# Fitting a nanobody to a plant dioxygenase

How does a binder grip a surface where acidic side chains lie beside greasy ones? Carboxylates are costly to bury without a polar partner, while hydrocarbon favors close, water-free packing. A site built largely from loops poses this problem on the probable 2-oxoglutarate-dependent dioxygenase At3g49630 from Lamiales, of which the sequence here may be one domain.

Target sequence: MFVPLLQKNCLNAYHHFHEESFDVHREVTRAVTRLIALALDLNIDFFDQPEILGAPLATLRLLHYEDRISEPDKGIFGAGAHSDFGLITLLATDDVCGLQICKDKDAKPLTWENVPPLKGAFIVNLGDMLERWSNCIFRSTLHRVLGNGQERYSIAYFVEPSHDCVVECLATCQSDKNPPKFPPIISKDYLLQRYKDTHVDIKSYK

Starting nanobody: EVQLVESGGGVVQPGGSLRLSCVASRIDVKSTSMAWYRQTPGNQRDWLATIVTDGTPFYADSVKGRFTVSRDNAKNTVYLQMNSLRPEDTALYYCRDRQLGYWGQGTLVTVSS

Folding the sequences together gives this model.
């Protein structure tokens, strides 16, 4: 999923990004989450609520992948297959290929597609909390990173609601024929559980 | 359209109790997640408690054990029972429909000796 960057400086000024890039990331996040709210038949500012994105847990990370060649058959990746925990992730990459997504994570076997670099754009990955909130109307993005012998850099902006946010299946995302798939949970408990699960169940998808 | 009206605020001594009410119109409290917040001058609104559609309550650590959220579906009303009140509980208290995002007008609670 791509969203155009507002900006000429996002990829070619990594050390600038900590101060100015938070403003750009917040603006793009607000635009994307407002589109999600509209798609789910919610008030356009649903995600702007104080405990959701009024005071979000947002993390900007610079990610470096070494110049190794991945060997998926041996479980060697730049980053193993996973989905992000939160609401969304805005990802900007350099011009080195490596990111793959799985369009149908329920398929057997899984098929992986390359996400080619696109100058001036964010890749928007959907998080596990959004999948839960939307009763699986939105599915979280299963993705991985393969190395191709070149170093690779990316900038990830992880967006999570505050710890006080209660996540419950949205009324617009359920019906008698599509009942809630997940019980209500407060964000801090959800994040703790996901952390424990990733320490216990970290396995590569093949 | 949707209206939420809080009531039950007032002046109470430290250690006292107060019950706030939030009466909803044009939305059923049983069909949405309802929450209570409070705000002091110059500060952001702080979340206190949520009662979700299935009736499960959640509480902020600062009020857990002292405040209880409940609802009466027949009266279309959500309550916040506040016990063991302290001066720092002095604030304007709001209810909110959390799925559609509507706010009430607020009711003032003052805890002073």
């Amino acid at each position: 999923m791509f969203v155009p960057l507002l900006q000429k400086n996002c990829l070619n000024a990594y050390h600038h990004f900590h101060e100015e890039s938070f403003d750009v990331h917040r603006e793009v996040t607000r635009a994307v989450t407002r589109l999600i709210a509209l798609a789910l038949d919610l008030n356009i500012d649903f995600f702007d609520q104080p405990e959701i994105l009024g005071a979000p847990l947002a993390t900007l990370r610079l990610l470096h992948y070494e110049d190794r060649i991945s060997e998926p058959d041996k479980g060697i990746f730049g980053a193993g297959a996973h989905s992000d925990f939160g609401l969304i992730t805005l990802l900007a990459t350099d011009d080195v290929c490596g990111l793959q997504i799985c369009k149908d994570k329920d398929a057997k076997p899984l098929t992986w597609e390359n996400v080619p670099p696109l100058k001036g754009a964010f890749i928007v990955n959907l998080g596990d909390m959004l999948e839960r909130w939307s009763n699986c109307i939105f599915r979280s993005t299963l993705h991985r990173v393969l190395g191709n012998g070149q170093e690779r850099y990316s900038i990830a902006y992880f967006v999570e609601p505050s710890h006080d946010c209660v996540v419950e299946c949205l009324a617009t995302c359920q019906s008698d024929k599509n009942p809630p798939k997940f019980p209500p949970i407060i964000s801090k408990d959800y994040l703790l559980q996901r952390y424990k699960d990733t320490h216990v169940d970290i396995k590569s998808y093949k | 359209e949707v209206q939420l009206v809080e009531s039950g605020g007032g002046v109470v001594q430290p250690g006292g109790s107060l019950r706030l009410s939030c009466v909803a119109s044009r939305i059923d409290v049983k069909s949405t997640s309802m929450a209570w917040y409070r705000q002091t001058p110059g500060n952001q609104r702080d979340w206190l408690a949520t009662i979700v559609t299935d009736g499960t309550p959640f509480y902020a650590d600062s009020v857990k054990g002292r405040f209880t959220v409940s609802r009466d579906n027949a009266k279309n009303t959500v309550y916040l029972q506040m016990n063991s009140l302290r001066p720092e509980d002095t604030a304007l208290y709001y209810c909110r429909d959390r799925q559609l995002g509507y706010w009430g007008q607020g009711t003032l609670v003052t805890v002073s000796s």

Every structure and binding effect here is a computed estimate, not a measurement. Numbering runs sequentially along each chain, rather than by an antibody scheme.

At the start, the binder's CDR2 loop lies against the target's Val166, Glu168 and Pro184 to Ile186, while CDR3 reaches the target's Asn43, Gln49, Glu51 and Ala171. Each candidate carries substitutions in the binder and is compared with the working design, the best so far.

## Ser33Asp

Is Ser33Asp tolerated without loss of predicted affinity? No, the predicted loss is large. Ser33, in CDR1, only grazes the target's Glu168, and with aspartate there the binder finds no reliable pose. Setting one carboxylate beside another probably causes repulsion. The starting sequence remains the working design.

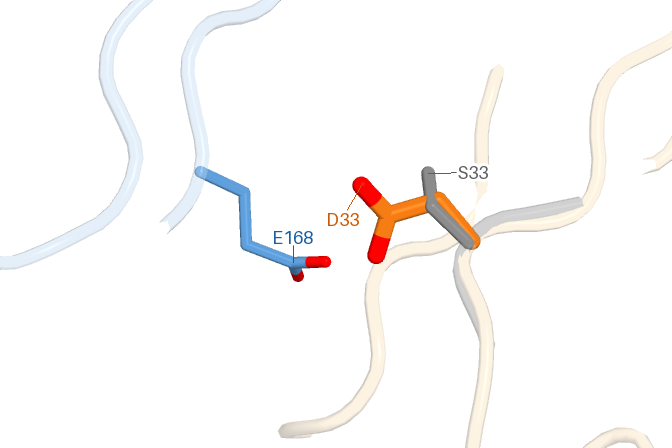
Ser33Asp laid onto the earlier pose near target Glu168, with the old side chain gray, the new one orange and target residues blue. In every panel, a dashed line is a polar contact in that particular model; some don't hold up in repeat predictions, and the text doesn't count them.

## Val52Asn + Phe58Trp

Would you agree that Val52Asn + Phe58Trp makes a better binder? The prediction disagrees: it binds far worse and is dropped. In CDR2, Val52 rests on the target's Glu168 and Pro184, and Phe58 covers its Val166, Pro184, Ile185 and Ile186. The candidate has no convincing placement. Asparagine may be too polar or tryptophan too bulky, but their effects cannot be separated.

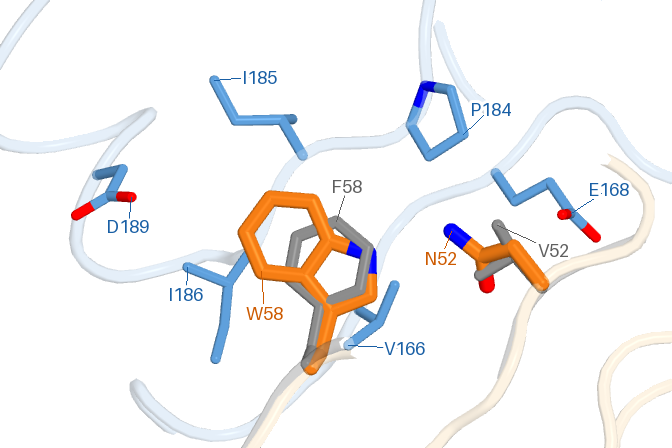
Val52Asn + Phe58Trp laid onto the earlier pose, with target Val166, Glu168 and Pro184 to Ile186.

## Ser33Asn

Is predicted binding stronger or weaker with Ser33Asn? Much weaker, so serine stays. Its light touch on the target's Glu168 again gives way to an unresolved pose. Asparagine is neutral, so charge cannot explain both results here. Asparagine and aspartate are both larger than serine, which suggests limited room.

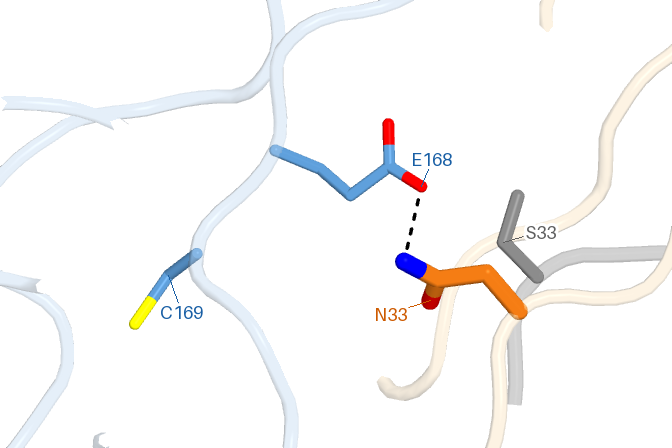
Ser33Asn beside target Glu168 and Cys169.

## Arg98Ser

Does Arg98Ser count as affinity-enhancing, affinity-reducing or neutral? It is predicted to be sharply affinity-reducing, and is discarded. Arg98, in CDR3, forms a salt bridge with the target's Glu51 and hydrogen-bonds to the backbone of target Val166, while its own backbone bonds to target Gln49. With serine, no dependable pose emerges. It presumably lacks the reach and charge to link these parts of the site.

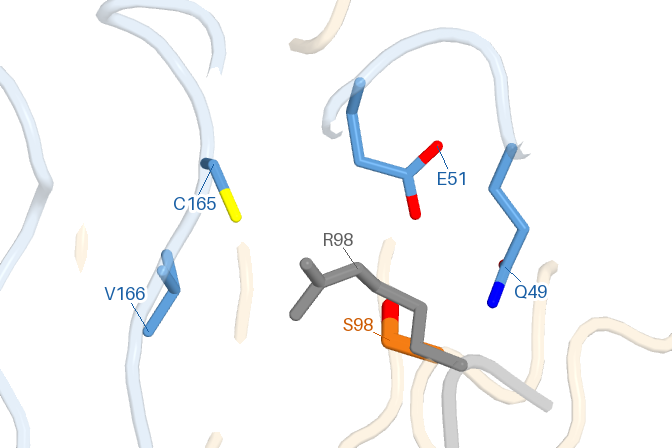
Arg98Ser among target Gln49, Glu51, Cys165 and Val166.

## Thr50Phe

If we swap in Thr50Phe, does the binder hold on any differently? Yes, its predicted hold is far poorer, and threonine is retained. Thr50, in CDR2, sits against the target's Val166, whereas the phenylalanine candidate cannot be placed with confidence. A ring suits valine chemically, but may be too large for this space.

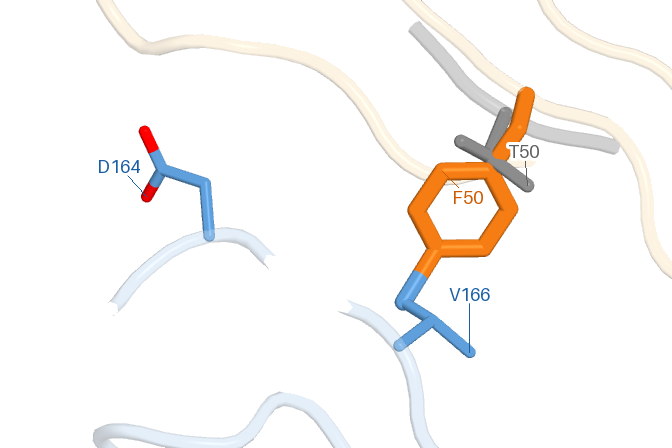
Thr50Phe next to target Asp164 and Val166.

## Asp54Leu + Gln99Ser

Is Asp54Leu + Gln99Ser predicted to be the better binder? No, it is predicted to be far worse and is set aside. Asp54, in CDR2, merely brushes the target's Pro184. Gln99, in CDR3, hydrogen-bonds to the target's Glu168 and Ala171 backbone, and leans on its Leu170 and Ala171. The candidate's pose is uncertain. Serine may fall short of those partners, though the leucine could also be responsible.

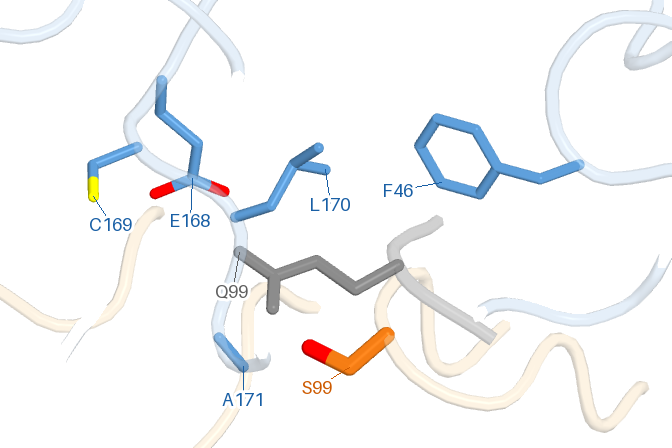
Gln99Ser with target Phe46 and Glu168 to Ala171.

## Phe58Leu + Gln99Ser

Can the binder take Phe58Leu + Gln99Ser without losing affinity? No, predicted affinity falls steeply, and the working design stands. No trustworthy pose remains. Leucine offers less surface than phenylalanine to the target's Val166 and Pro184 to Ile186, and serine again shortens the side chain facing target Ala171. Gln99Ser is a shared suspect in this candidate and the previous one, but is not tested alone.

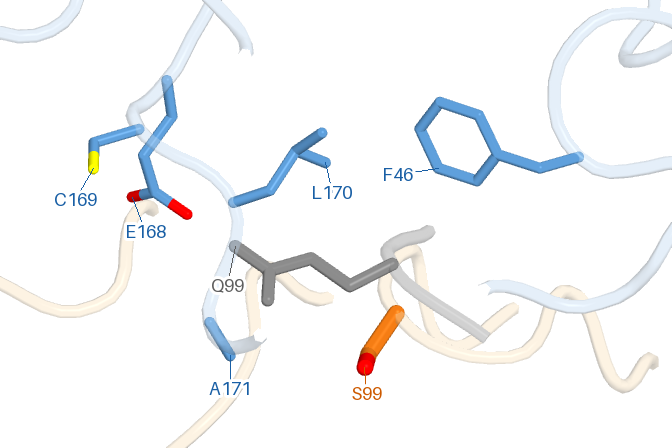
Gln99Ser laid onto the earlier pose, near target Phe46 and Glu168 to Ala171.

## Val52Thr + Leu100Thr

Is it fair to claim that Val52Thr + Leu100Thr binds better? Yes, the prediction agrees, and this becomes the working design. Thr52 has nearly valine's shape and keeps the packing on the target's Glu168 and Pro184. Thr100, in CDR3, keeps the backbone hydrogen bond to target Asn43.

The differences lie elsewhere. The binder's Arg96 gains a salt bridge to target Glu51, Arg98 gains one to target Glu168, and Asp54 settles onto target Pro184, although framework Tyr37 stops packing on target Glu51. Subtle reseating may explain the gain, but neither threonine can be credited alone.

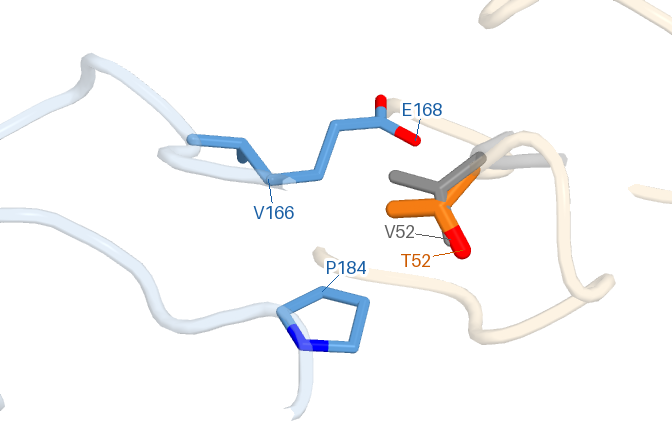
Val52Thr against target Val166, Glu168 and Pro184.

## Thr53Met

Which word fits the predicted binding of Thr53Met, stronger or weaker? Stronger, and it joins the working design. Thr53, in CDR2, hydrogen-bonds to the target's Glu168 through both backbone and side chain. Methionine keeps the backbone bond, gives up the other and reaches target Ala171. Nonpolar packing from a long, flexible side chain apparently outweighs the lost hydroxyl.

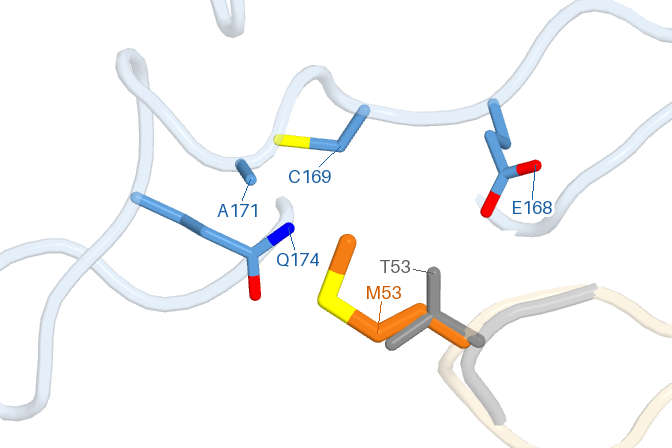
Thr53Met with target Glu168, Cys169, Ala171 and Gln174.

## Arg98Val

Should Arg98Val be classed as enhancing, reducing or neutral for affinity? Strongly reducing, by prediction, so arginine stays. Arg98 now bridges the target's Glu51 and Glu168 while bonding to its Gln49 and Val166. Valine instead lies against target Phe85 and Tyr195, in a different pose. Together with the serine result, this suggests that arginine fixes where the binder sits.

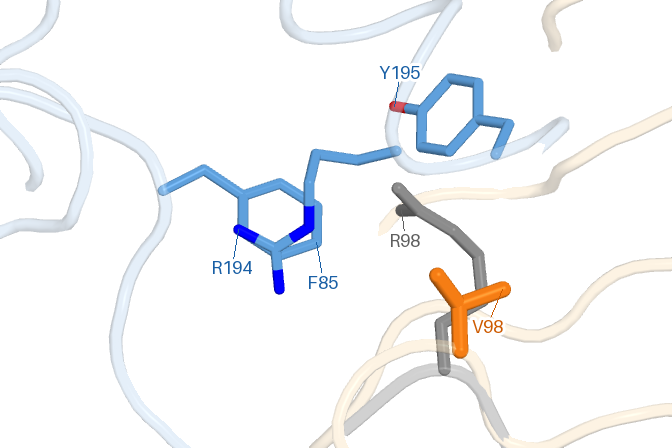
Arg98Val near target Phe85, Arg194 and Tyr195, with the old binder laid onto the new pose.

## Thr52Phe + Gly101Thr

Does swapping in Thr52Phe + Gly101Thr change the binder's grip? Yes, the modelled grip weakens greatly, and the pair is left behind. Thr52 fits against the target's Glu168 and Pro184, while Gly101, in CDR3, skims target Gln49. The candidate settles into no clear pose. The ring may crowd the interface, or losing glycine may strain the loop.

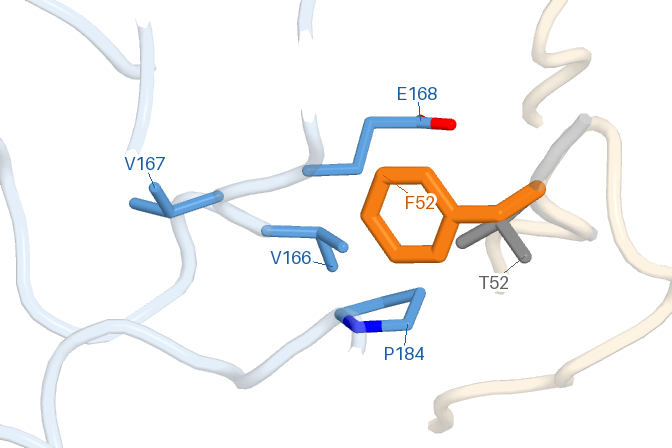
Thr52Phe laid onto the earlier pose, with target Val166, Val167, Glu168 and Pro184.

## Arg96Leu + Gln99Leu

Does the prediction make Arg96Leu + Gln99Leu the better binder? Yes, and both substitutions enter the working design. Arg96, in CDR3, has a salt bridge to the target's Glu51 and both hydrogen-bonds to and packs against its Gln49; leucine leaves only a faint touch on Gln49. Gln99 by now makes just glancing contact with target Asn43, Phe46 and Ala171, whereas Leu99 packs against Ala171. The binder's Met53 also gains contact with target Gln174.

Better nonpolar cover around the target's Ala171 may repay the lost polar bonds, especially as Arg98 still pairs with target Glu51. Each leucine's share is unknown.

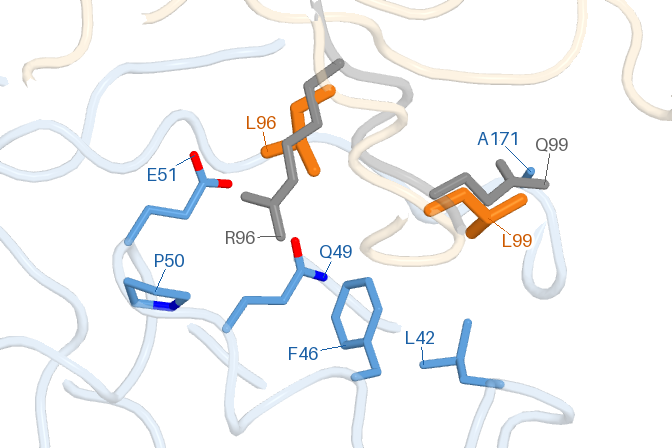
Arg96Leu + Gln99Leu with target Phe46, Gln49, Glu51 and Ala171.

## Phe58Trp + Arg98Trp

Is predicted affinity preserved with Phe58Trp + Arg98Trp? No, much of it is lost, and neither substitution is kept. The binder has no credible pose. Tryptophan cannot reproduce Arg98's salt bridges to the target's Glu51 and Glu168, and may overfill Phe58's place on target Val166 and Pro184 to Ile186. Given the earlier results at position 98, losing arginine could be explanation enough.

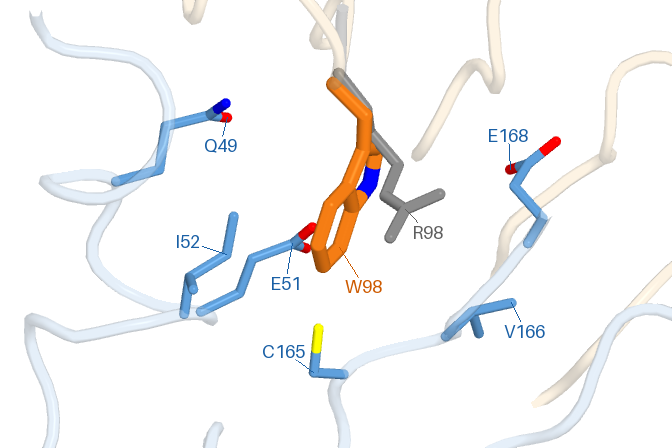
Arg98Trp laid onto the earlier pose, among target Gln49, Glu51, Val166 and Glu168.

## Ser31Thr + Thr50Phe

Would you accept that Ser31Thr + Thr50Phe improves binding? The prediction says it is far worse, and the working design is unchanged. Ser31, in CDR1, grazes the target's Ala171, while Thr31 has no steady contact. Phe50 still meets target Val166, but the pose shifts.

The binder's Ser33 loses a hydrogen bond it has by now formed with target Glu168, Tyr37 loses its bond to target Glu51, and Trp47 leaves target Asp164. New contacts with the target's Asn43, Gln49 and Pro50 apparently do not compensate. The ring is the likelier cause, since it also fares badly alone.

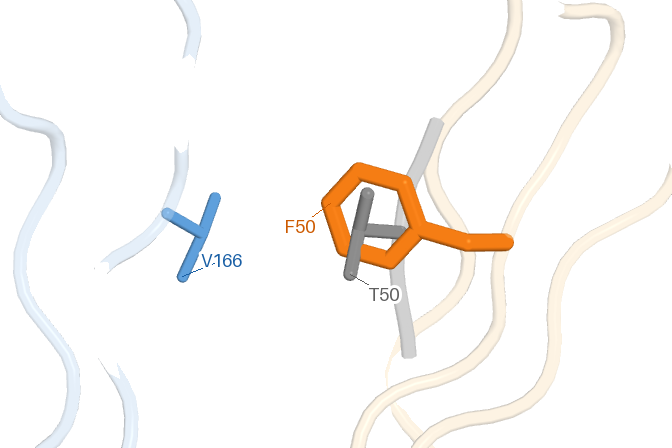
Thr50Phe against target Val166.

## Thr52Gln + Arg98Phe

Stronger or weaker: what is expected of Thr52Gln + Arg98Phe? Far weaker binding, so the pair is rejected. No pose can be assigned with confidence. Phenylalanine offers no charge to the target's Glu51 and Glu168, and glutamine replaces the compact threonine on target Glu168 and Pro184 with a longer polar chain. The missing arginine again clouds any judgment of the accompanying substitution.

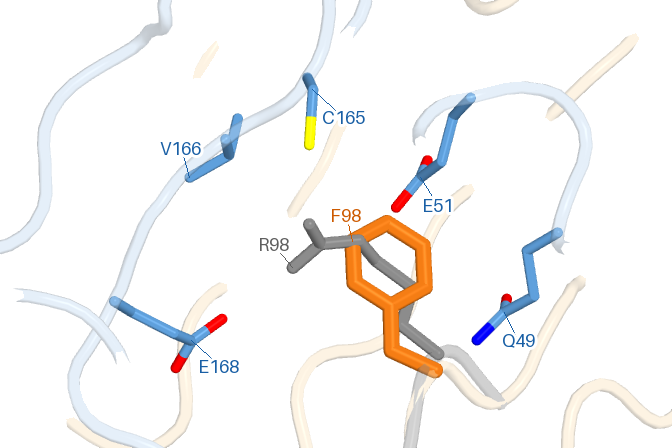
Arg98Phe laid onto the earlier pose, near target Gln49, Glu51, Val166 and Glu168.

## Ser33His + Thr50Trp

Is Ser33His + Thr50Trp affinity-enhancing, affinity-reducing or neutral? It is computed to be heavily affinity-reducing and goes no further. Ser33 hydrogen-bonds to the target's Glu168 and Thr50 rests on its Val166, but with rings at both positions the binder lacks a well-defined pose. Crowding would fit the earlier results at each, though either substitution might suffice.

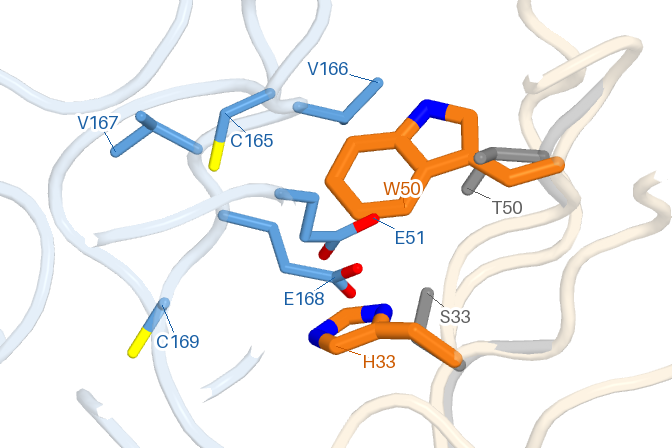
Ser33His + Thr50Trp laid onto the earlier pose, with target Glu51 and Cys165 to Cys169.

## Ser31Ala + Thr50Tyr

With Ser31Ala + Thr50Tyr swapped in, does the hold on the target change? Yes, it is predicted to be much looser, and the pair is not adopted. Ala31, like serine, only brushes the target's Ala171. Tyr50 keeps the contact with target Val166 and adds packing and a hydrogen bond to target Glu168. However, the binder's Met53, Asp54 and Leu99 lose their packing on target Gln174, Pro184 and Ala171, respectively. The ring may prop the surfaces apart, gaining locally at its neighbors' expense, although it is not tested alone.

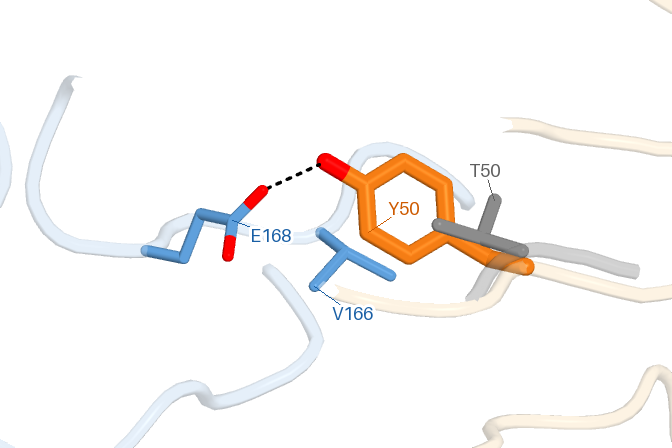
Thr50Tyr beside target Val166 and Glu168.

## What the target wants from a binder

The best design carries Val52Thr + Thr53Met + Arg96Leu + Gln99Leu + Leu100Thr. It is predicted to bind far better than the start, with a confidently modelled interface.

Final nanobody: EVQLVESGGGVVQPGGSLRLSCVASRIDVKSTSMAWYRQTPGNQRDWLATITMDGTPFYADSVKGRFTVSRDNAKNTVYLQMNSLRPEDTALYYCLDRLTGYWGQGTLVTVSS

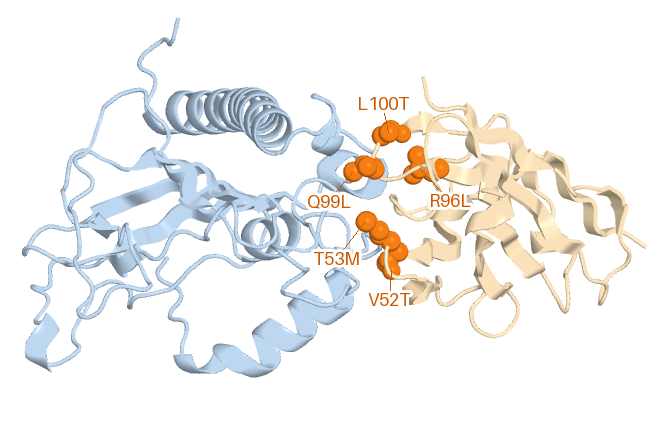
The whole final complex, with the target pale blue, the binder pale orange and side chains that differ from the start as orange spheres.

The predictions favor arginine at binder position 98, linking the target's Glu51, Glu168 and Val166 backbone. They also favor flexible or branched nonpolar side chains over target Ala171: Met53, supported on its own, and Leu99, supported as part of a pair. The binder's Phe58 covers the target's Val166 and Pro184 to Ile186, though its replacements are only tested alongside other substitutions.

Small side chains are favored near the target's Val166 and Glu168, namely the binder's Ser33, Thr50 and Thr52. Around them, framework Tyr37, Trp47 and Asp61 meet the target's Glu51, Asp164 and Ile186, and Lys188, respectively, while the Thr100 backbone bonds to target Asn43.

The predictions argue against replacing Arg98, enlarging Ser33 or putting an aromatic ring at binder position 50. Some polar bonds, such as those from the side chains of the binder's Thr53 and Arg96, appear expendable when packing improves and the central arginine stays in place.